# Side-chain changes in a minibinder against spore-associated protein A

The binder covers a surface of β-strands and flanking loops on spore-associated protein A from Microtetraspora, where aromatic side chains lie among threonines, serines and other polar residues. It is a 65-residue minibinder that lays its first strand along this surface, with further contacts coming from other strands, loops and a helix.

Target sequence: MISSSAKRACVGTVLTMTAFAGVTAAAMPAQAAATSARSICGSGYTVQVNKVPVKTHYGDVYGYLYLLYNRGNGYNCVTVVKTKFVGKASYMTAALDVKGGRSHTDSGNFKKYAGPVRLEAAHKCVKYWATMFLPSSSPNSRNQSTVAYGGSLKTWKHCR

Starting binder sequence: QNRFDVRPLELEKENVVFFYVYDKKTGKLRPPSAFLYDKDPPQEVTDEEELERLFKEAREEFGEL

All structures and binding effects described here are computed rather than measured. Each design is made from the running best and compared with it, beginning with the starting binder.

## Design 1: V6Y

The thing to know about V6Y is that it is predicted to weaken the interaction greatly. Binder V6, in the first strand, makes a backbone hydrogen bond to target T93 and rests against T131, F133 and P139. The variant cannot be placed reliably on the target, so its contacts are unknown, but a compact valine probably suits this spot better than a large phenol ring. The starting binder remains the running best.

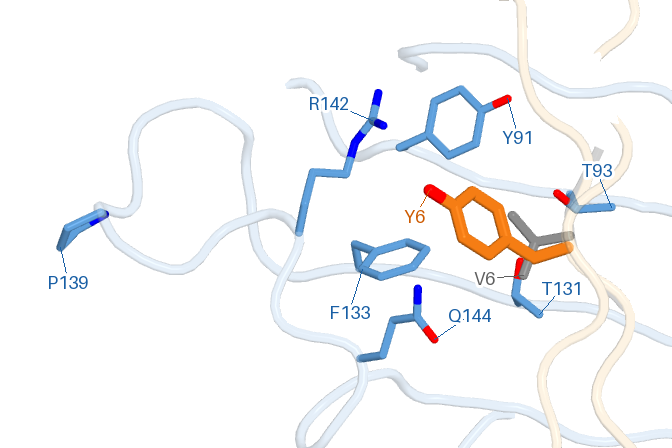
V6Y, with the old side chain in gray, the new one in orange and target residues, including T93, T131, F133 and P139, in blue. Throughout, dashed lines are the polar contacts of just the one model drawn; some don't hold up in repeat predictions, and the text doesn't count them.

## Design 2: N2Q and P42Y

The variant assessed here carries N2Q and P42Y, and its predicted binding is far weaker than that of the running best. Both binder positions lie in loops: N2 only grazes target Y91, S107 and G108, whereas P42 sits against target Y58 and S145. No dependable model of the complex emerges. Replacing a small, rigid proline may disturb its loop, although the effects of the two changes cannot be separated. Neither is kept.

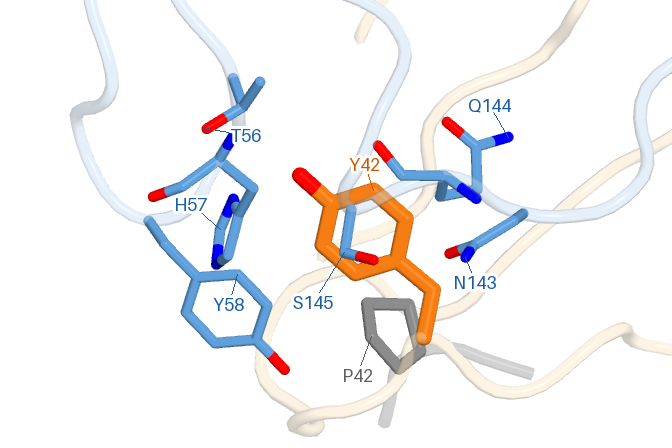
P42Y laid onto the earlier design's pose, near target H57, Y58, Q144 and S145.

## Design 3: R3I

Once R3I is introduced, the modelled interaction weakens sharply. Binder R3, in the loop before the first strand, makes only glancing contact with target Y91, and the position of the isoleucine variant on the target is uncertain. So slight a contact does not explain so large a loss. The arginine stays.

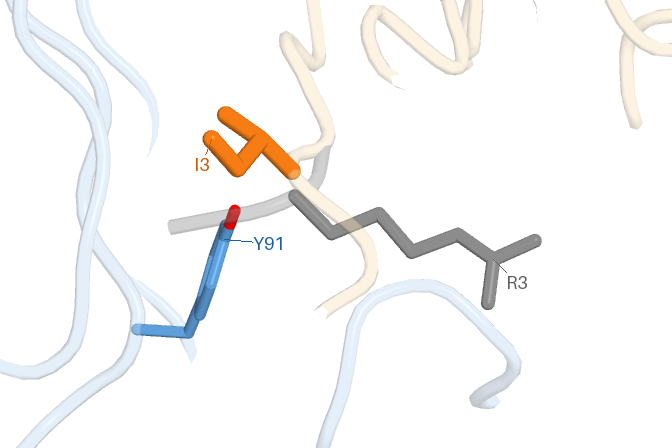
R3I laid onto the earlier design's pose, beside target Y91.

## Design 4: S33F and D40N

Think of S33F with D40N as an upgrade to predicted binding. Binder S33, in the fourth strand, has no lasting contact with the target, whereas phenylalanine reaches target F133, Q144 and V147. In a binder loop, D40N gives up a hydrogen bond to target Y58 and hardly meets that residue, while binder P42 exchanges target S145 for H57. The longer reach at position 33 plausibly supplies the gain, though neither change is tested alone. Both enter the new running best.

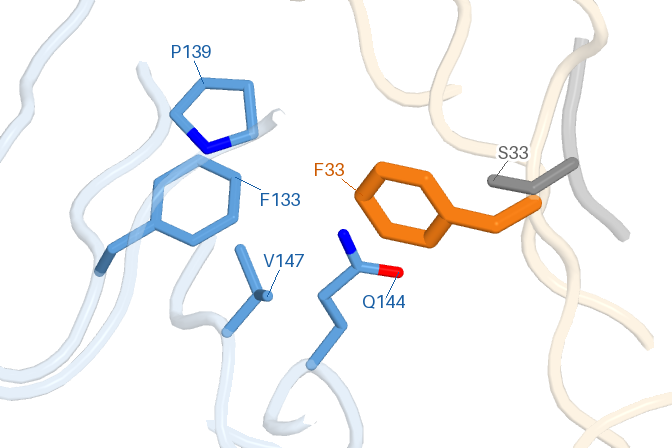
S33F with target F133, P139, Q144 and V147.

## Design 5: D5K and R7M

The main point about D5K with R7M is that the pair weakens the computed interaction. In the binder's first strand, lysine at position 5 still touches target T105 but lacks the aspartate's hydrogen bond to S107. Methionine at position 7 stays against target W129 and removes a positive charge from beside target K127, and binder E10 gains a backbone hydrogen bond to target K154. The lost S107 bond may outweigh these apparent benefits. Both changes are dropped.

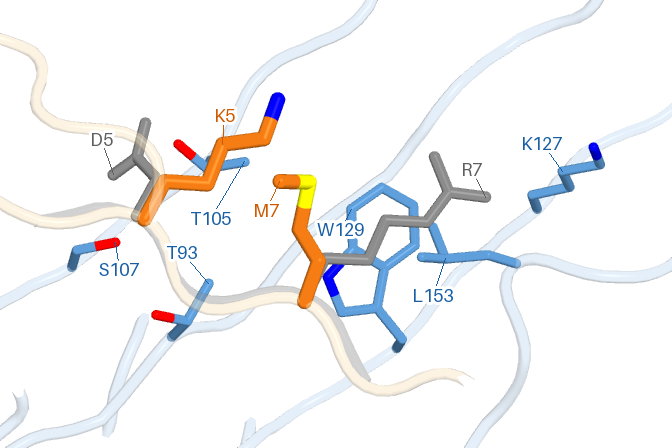
D5K and R7M with target T105, S107, K127 and W129.

## Design 6: D5T and P8M

For the variant with D5T and P8M, binding is predicted to be much weaker than that of the running best. Binder D5 ordinarily hydrogen-bonds to target S107, and binder P8 nestles among target W129, T131, Y149 and L153. The variant has no trustworthy placement. Threonine may miss the hydrogen bond, or methionine may be too long for the proline's site, and neither is carried forward.

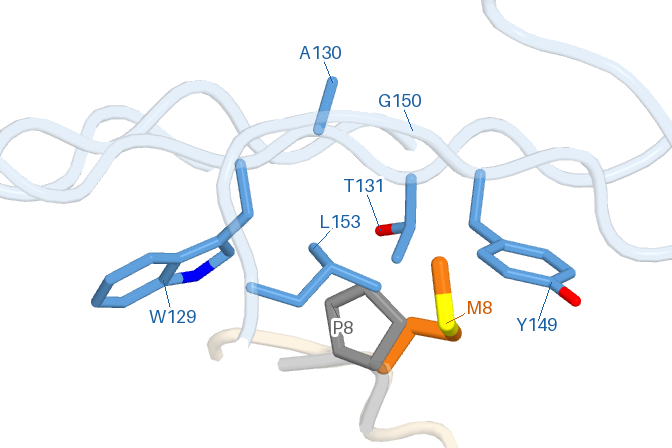
P8M laid onto the earlier design's pose, among target W129, T131, Y149 and L153.

## Design 7: F4L and V17H

Once F4L and V17H are introduced, the predicted interaction weakens. Leucine at binder position 4 preserves the backbone hydrogen bonds to target Y91 and S107 and the packing against Y91 and P139, but no longer reaches N140. Histidine at position 17, in the second strand, meets target H57 and Y149 just as valine does.

Elsewhere, binder R3 loses a backbone hydrogen bond that it makes to target Y91 in the running best, and the salt bridge to target K154 passes from binder E12 to E61. Either the missing ring at position 4 or the added polarity at position 17 could be responsible. The running best is unchanged.

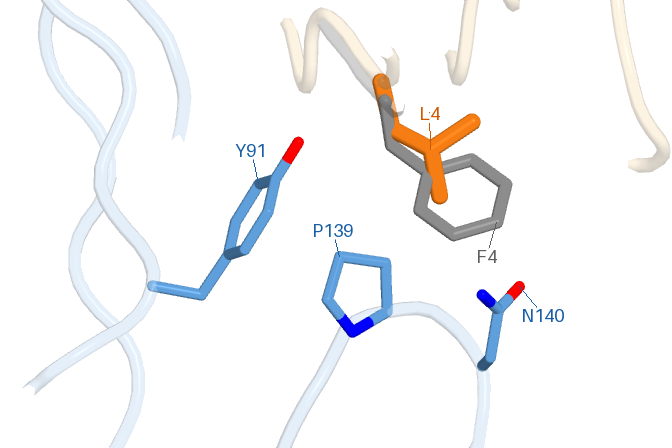
F4L with target Y91, P139 and N140.

## Design 8: R7M and P8V

Think of R7M with P8V as roughly neutral for predicted binding. Binder M7 keeps target W129, adds L153 and removes the like charge near K127. Binder V8 holds target T131 and Y149 but lets go of W129 and L153.

Binder E10 gains a hydrogen bond to target H57, binder Y37 meets target Y58, and binder F19 shifts from target T131 and Y149 to Q144. The salt bridge from binder E12 to target K154 disappears. Gains and losses seem to cancel, and the pair is not adopted.

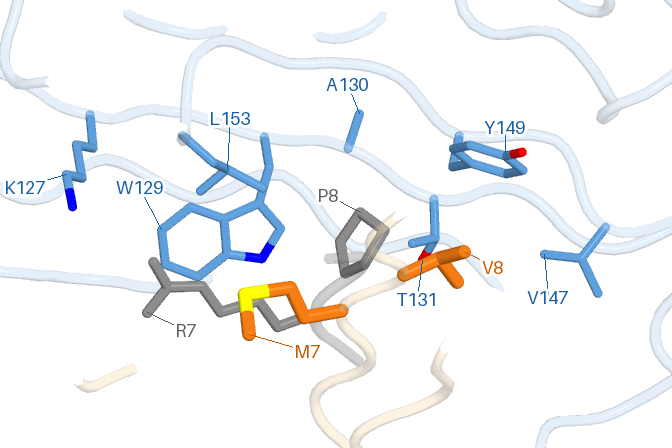
P8V and R7M with target K127, W129, T131, Y149 and L153.

## Design 9: F4W and F33E

The thing to know about F4W with F33E is that it leaves the modelled interaction about where it was. Tryptophan at binder position 4 reproduces the phenylalanine's backbone bonds and its contacts with target Y91, P139 and N140. Glutamate at position 33 leaves target F133 and V147, but lies against R142 and Q144 and hydrogen-bonds to the latter. Binder R30 also moves its hydrogen bond from target N140 to the backbone of P139. Polar contacts may compensate for the lost hydrophobic ones. The running best retains both phenylalanines.

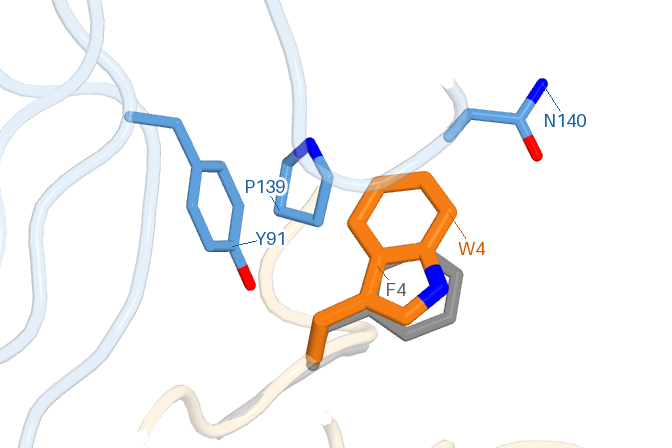
F4W with target Y91, P139 and N140.

## Design 10: F4M and D5E

Here the variant carries F4M and D5E, and its computed binding is weaker than that of the running best. Binder M4, like leucine before it, keeps the backbone bonds but loses target N140. Binder E5, one carbon longer than aspartate, hydrogen-bonds to target T105 instead of S107. Binder K39 and N40 gain contacts with target Y58, but the losses again include the bond from binder R3 to target Y91 and the bridge from binder E12 to target K154. This stretch appears to prefer an aromatic residue followed by aspartate, and neither change is kept.

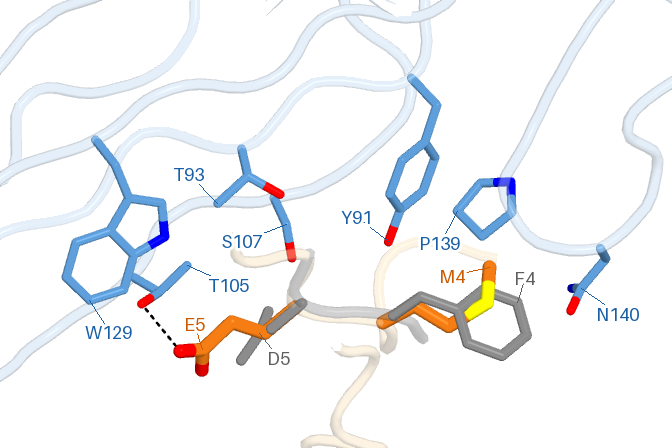
F4M and D5E with target Y91, T105, S107, P139 and N140.

## Design 11: Y37T and F62Y

Once Y37T and F62Y are introduced, the predicted interaction strengthens. Threonine at binder loop position 37 maintains contact with target H57 despite its smaller size. In the binder's helix, tyrosine at position 62 touches target L153 as well as K154, which phenylalanine already reaches. Binder E61 settles against target K154 and takes over the salt bridge from binder E12. Closer engagement of the helix is a plausible cause, although Y37T may also contribute. Both changes join the running best.

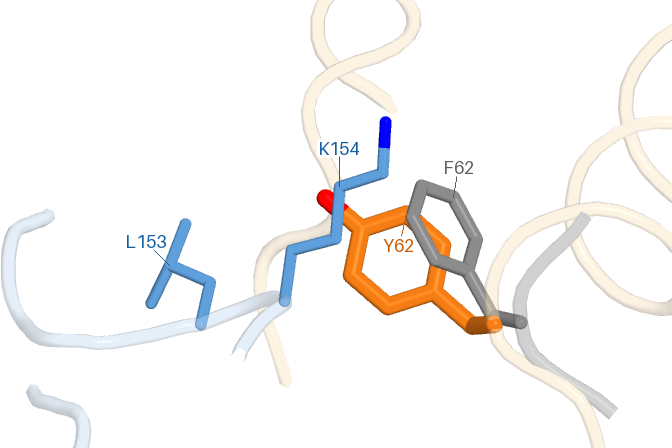
F62Y with target L153 and K154.

## Design 12: L9Y

Think of L9Y as an essentially neutral change for computed binding. Although position 9 belongs to the binder's first strand, neither leucine nor tyrosine makes a sustained contact with the target. Side chains alternate direction along a strand, so this one probably points away while its neighbours engage. The leucine is retained.

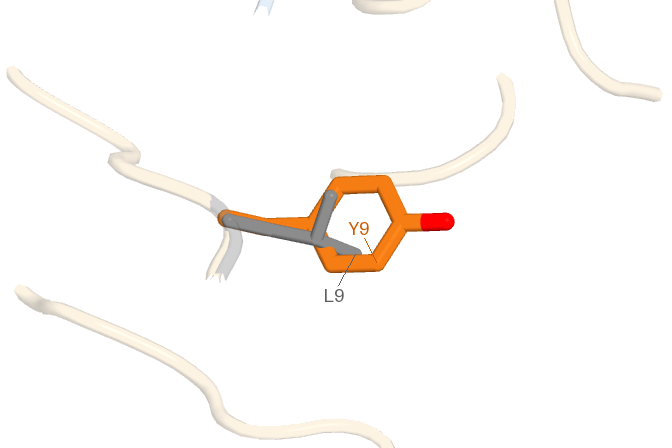
L9Y, with no target residue close enough to be drawn.

## Design 13: V6Y and F35Y

What matters about V6Y with F35Y is that the pair is predicted to weaken the interaction. This time binder Y6 can be placed, against target Y91, T131, F133 and P139, but its backbone hydrogen bond moves from target T93 to W129. Binder Y35, in the fourth strand, gains a hydrogen bond to the backbone of target Q144 and loses contact with T146. Binder R30 and Y62 lose target N140 and L153, respectively. Together with design 1, this suggests that tyrosine at position 6 unsettles the first strand. Both changes are discarded.

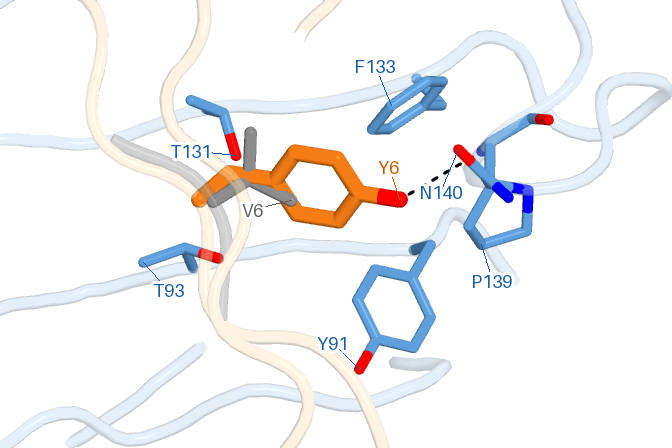
V6Y with target Y91, T93, T131, F133 and P139.

## Design 14: V17M

In the V17M variant, expected binding is far weaker than that of the running best. Binder V17 rests on target Y149, whereas methionine finds no stable partner and the binder adopts a different pose. As with histidine in design 7, a larger side chain may fit less well than the short, branched valine, which also favors strand structure. V17 remains.

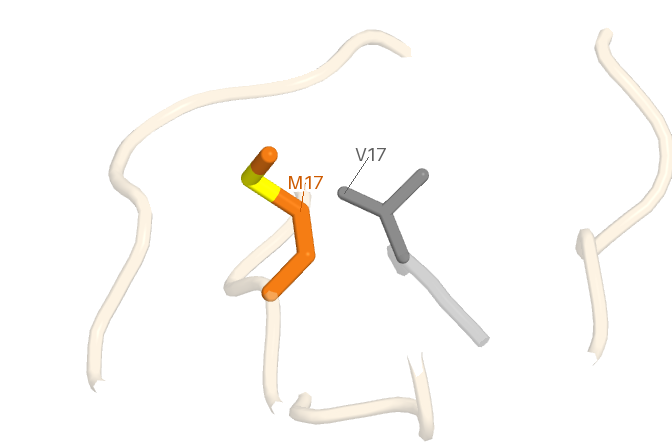
V17M, with the old binder laid onto the new pose and no target residue close enough to be drawn.

## Design 15: F33I

Once F33I is introduced, the modelled interaction strengthens. Isoleucine keeps the contacts with target F133 and Q144, while target V147 passes to binder F35. The smaller, branched side chain may suit the fourth strand and let the neighbouring ring settle closer to the target. This variant becomes the running best.

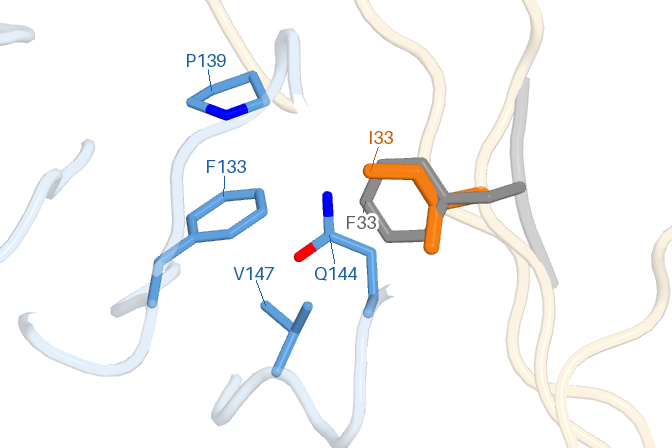
F33I with target F133, P139, Q144 and V147.

## Design 16: R3E and R30F

Think of R3E with R30F as a large downgrade to predicted binding. Binder E3 loses the arginine's backbone hydrogen bond to target Y91 and only brushes that residue. In another binder loop, F30 leans on target N140 but cannot supply the hydrogen bond that R30 makes.

The backbone bond of binder V6 switches from target T93 to W129, and binder R7 and E10 both lose target L153, suggesting a displaced first strand. Design 3 makes position 3 a suspect, but R30F may share the blame. Neither is kept.

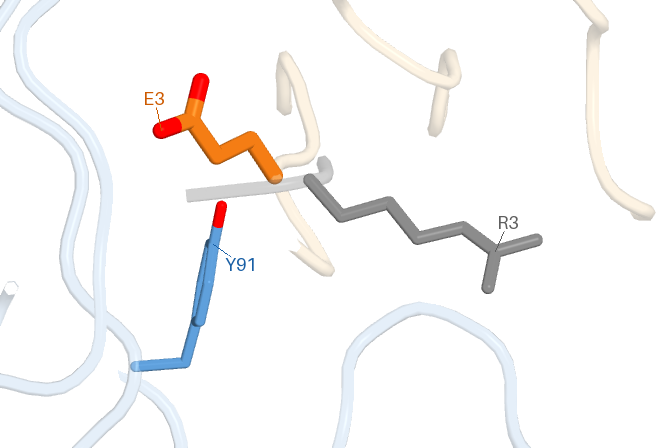
R3E beside target Y91.

## The combined changes: S33I, Y37T, D40N and F62Y

The best overall is design 15, which is predicted to bind far better than the starting binder and has a confidently modelled interface.

Final binder sequence: QNRFDVRPLELEKENVVFFYVYDKKTGKLRPPIAFLTDKNPPQEVTDEEELERLFKEAREEYGEL

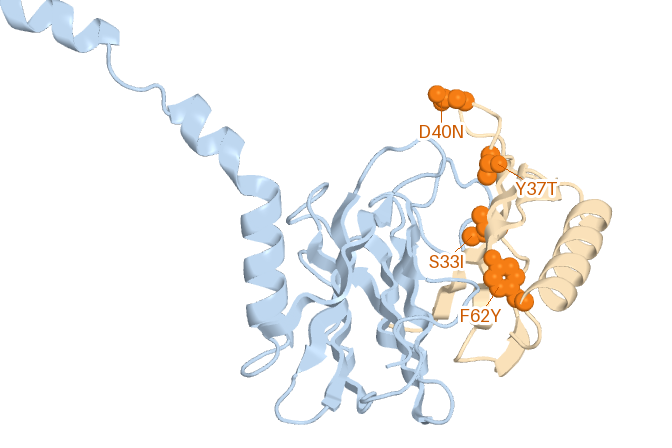
The whole final complex, with the target in pale blue, the binder in pale orange and the side chains that differ from the start as orange spheres.

## What this target wants from a binder

The predictions favor a first strand held by backbone hydrogen bonds from binder positions 3, 4 and 6 to target Y91, S107 and T93. Along it, they favor an aromatic ring at position 4, aspartate at 5, valine at 6 and a compact residue at 8, although the preferences at 4, 5 and 8 rest on paired changes. Binder E10, V17 and F19 add a hydrogen bond and hydrophobic cover at target Y149.

Farther along the binder, the predictions favor isoleucine at 33 and phenylalanine at 35 over target F133, Q144 and V147. Threonine at 37 suffices beside target H57, and glutamate at 61 with tyrosine at 62 engages target L153 and K154.

They disfavor larger side chains at binder positions 6 and 17 and replacement of binder R3. Less certainly, they also argue against giving up the hydrogen bonds of binder D5 and R30 or putting bulky residues in place of binder P8 and P42.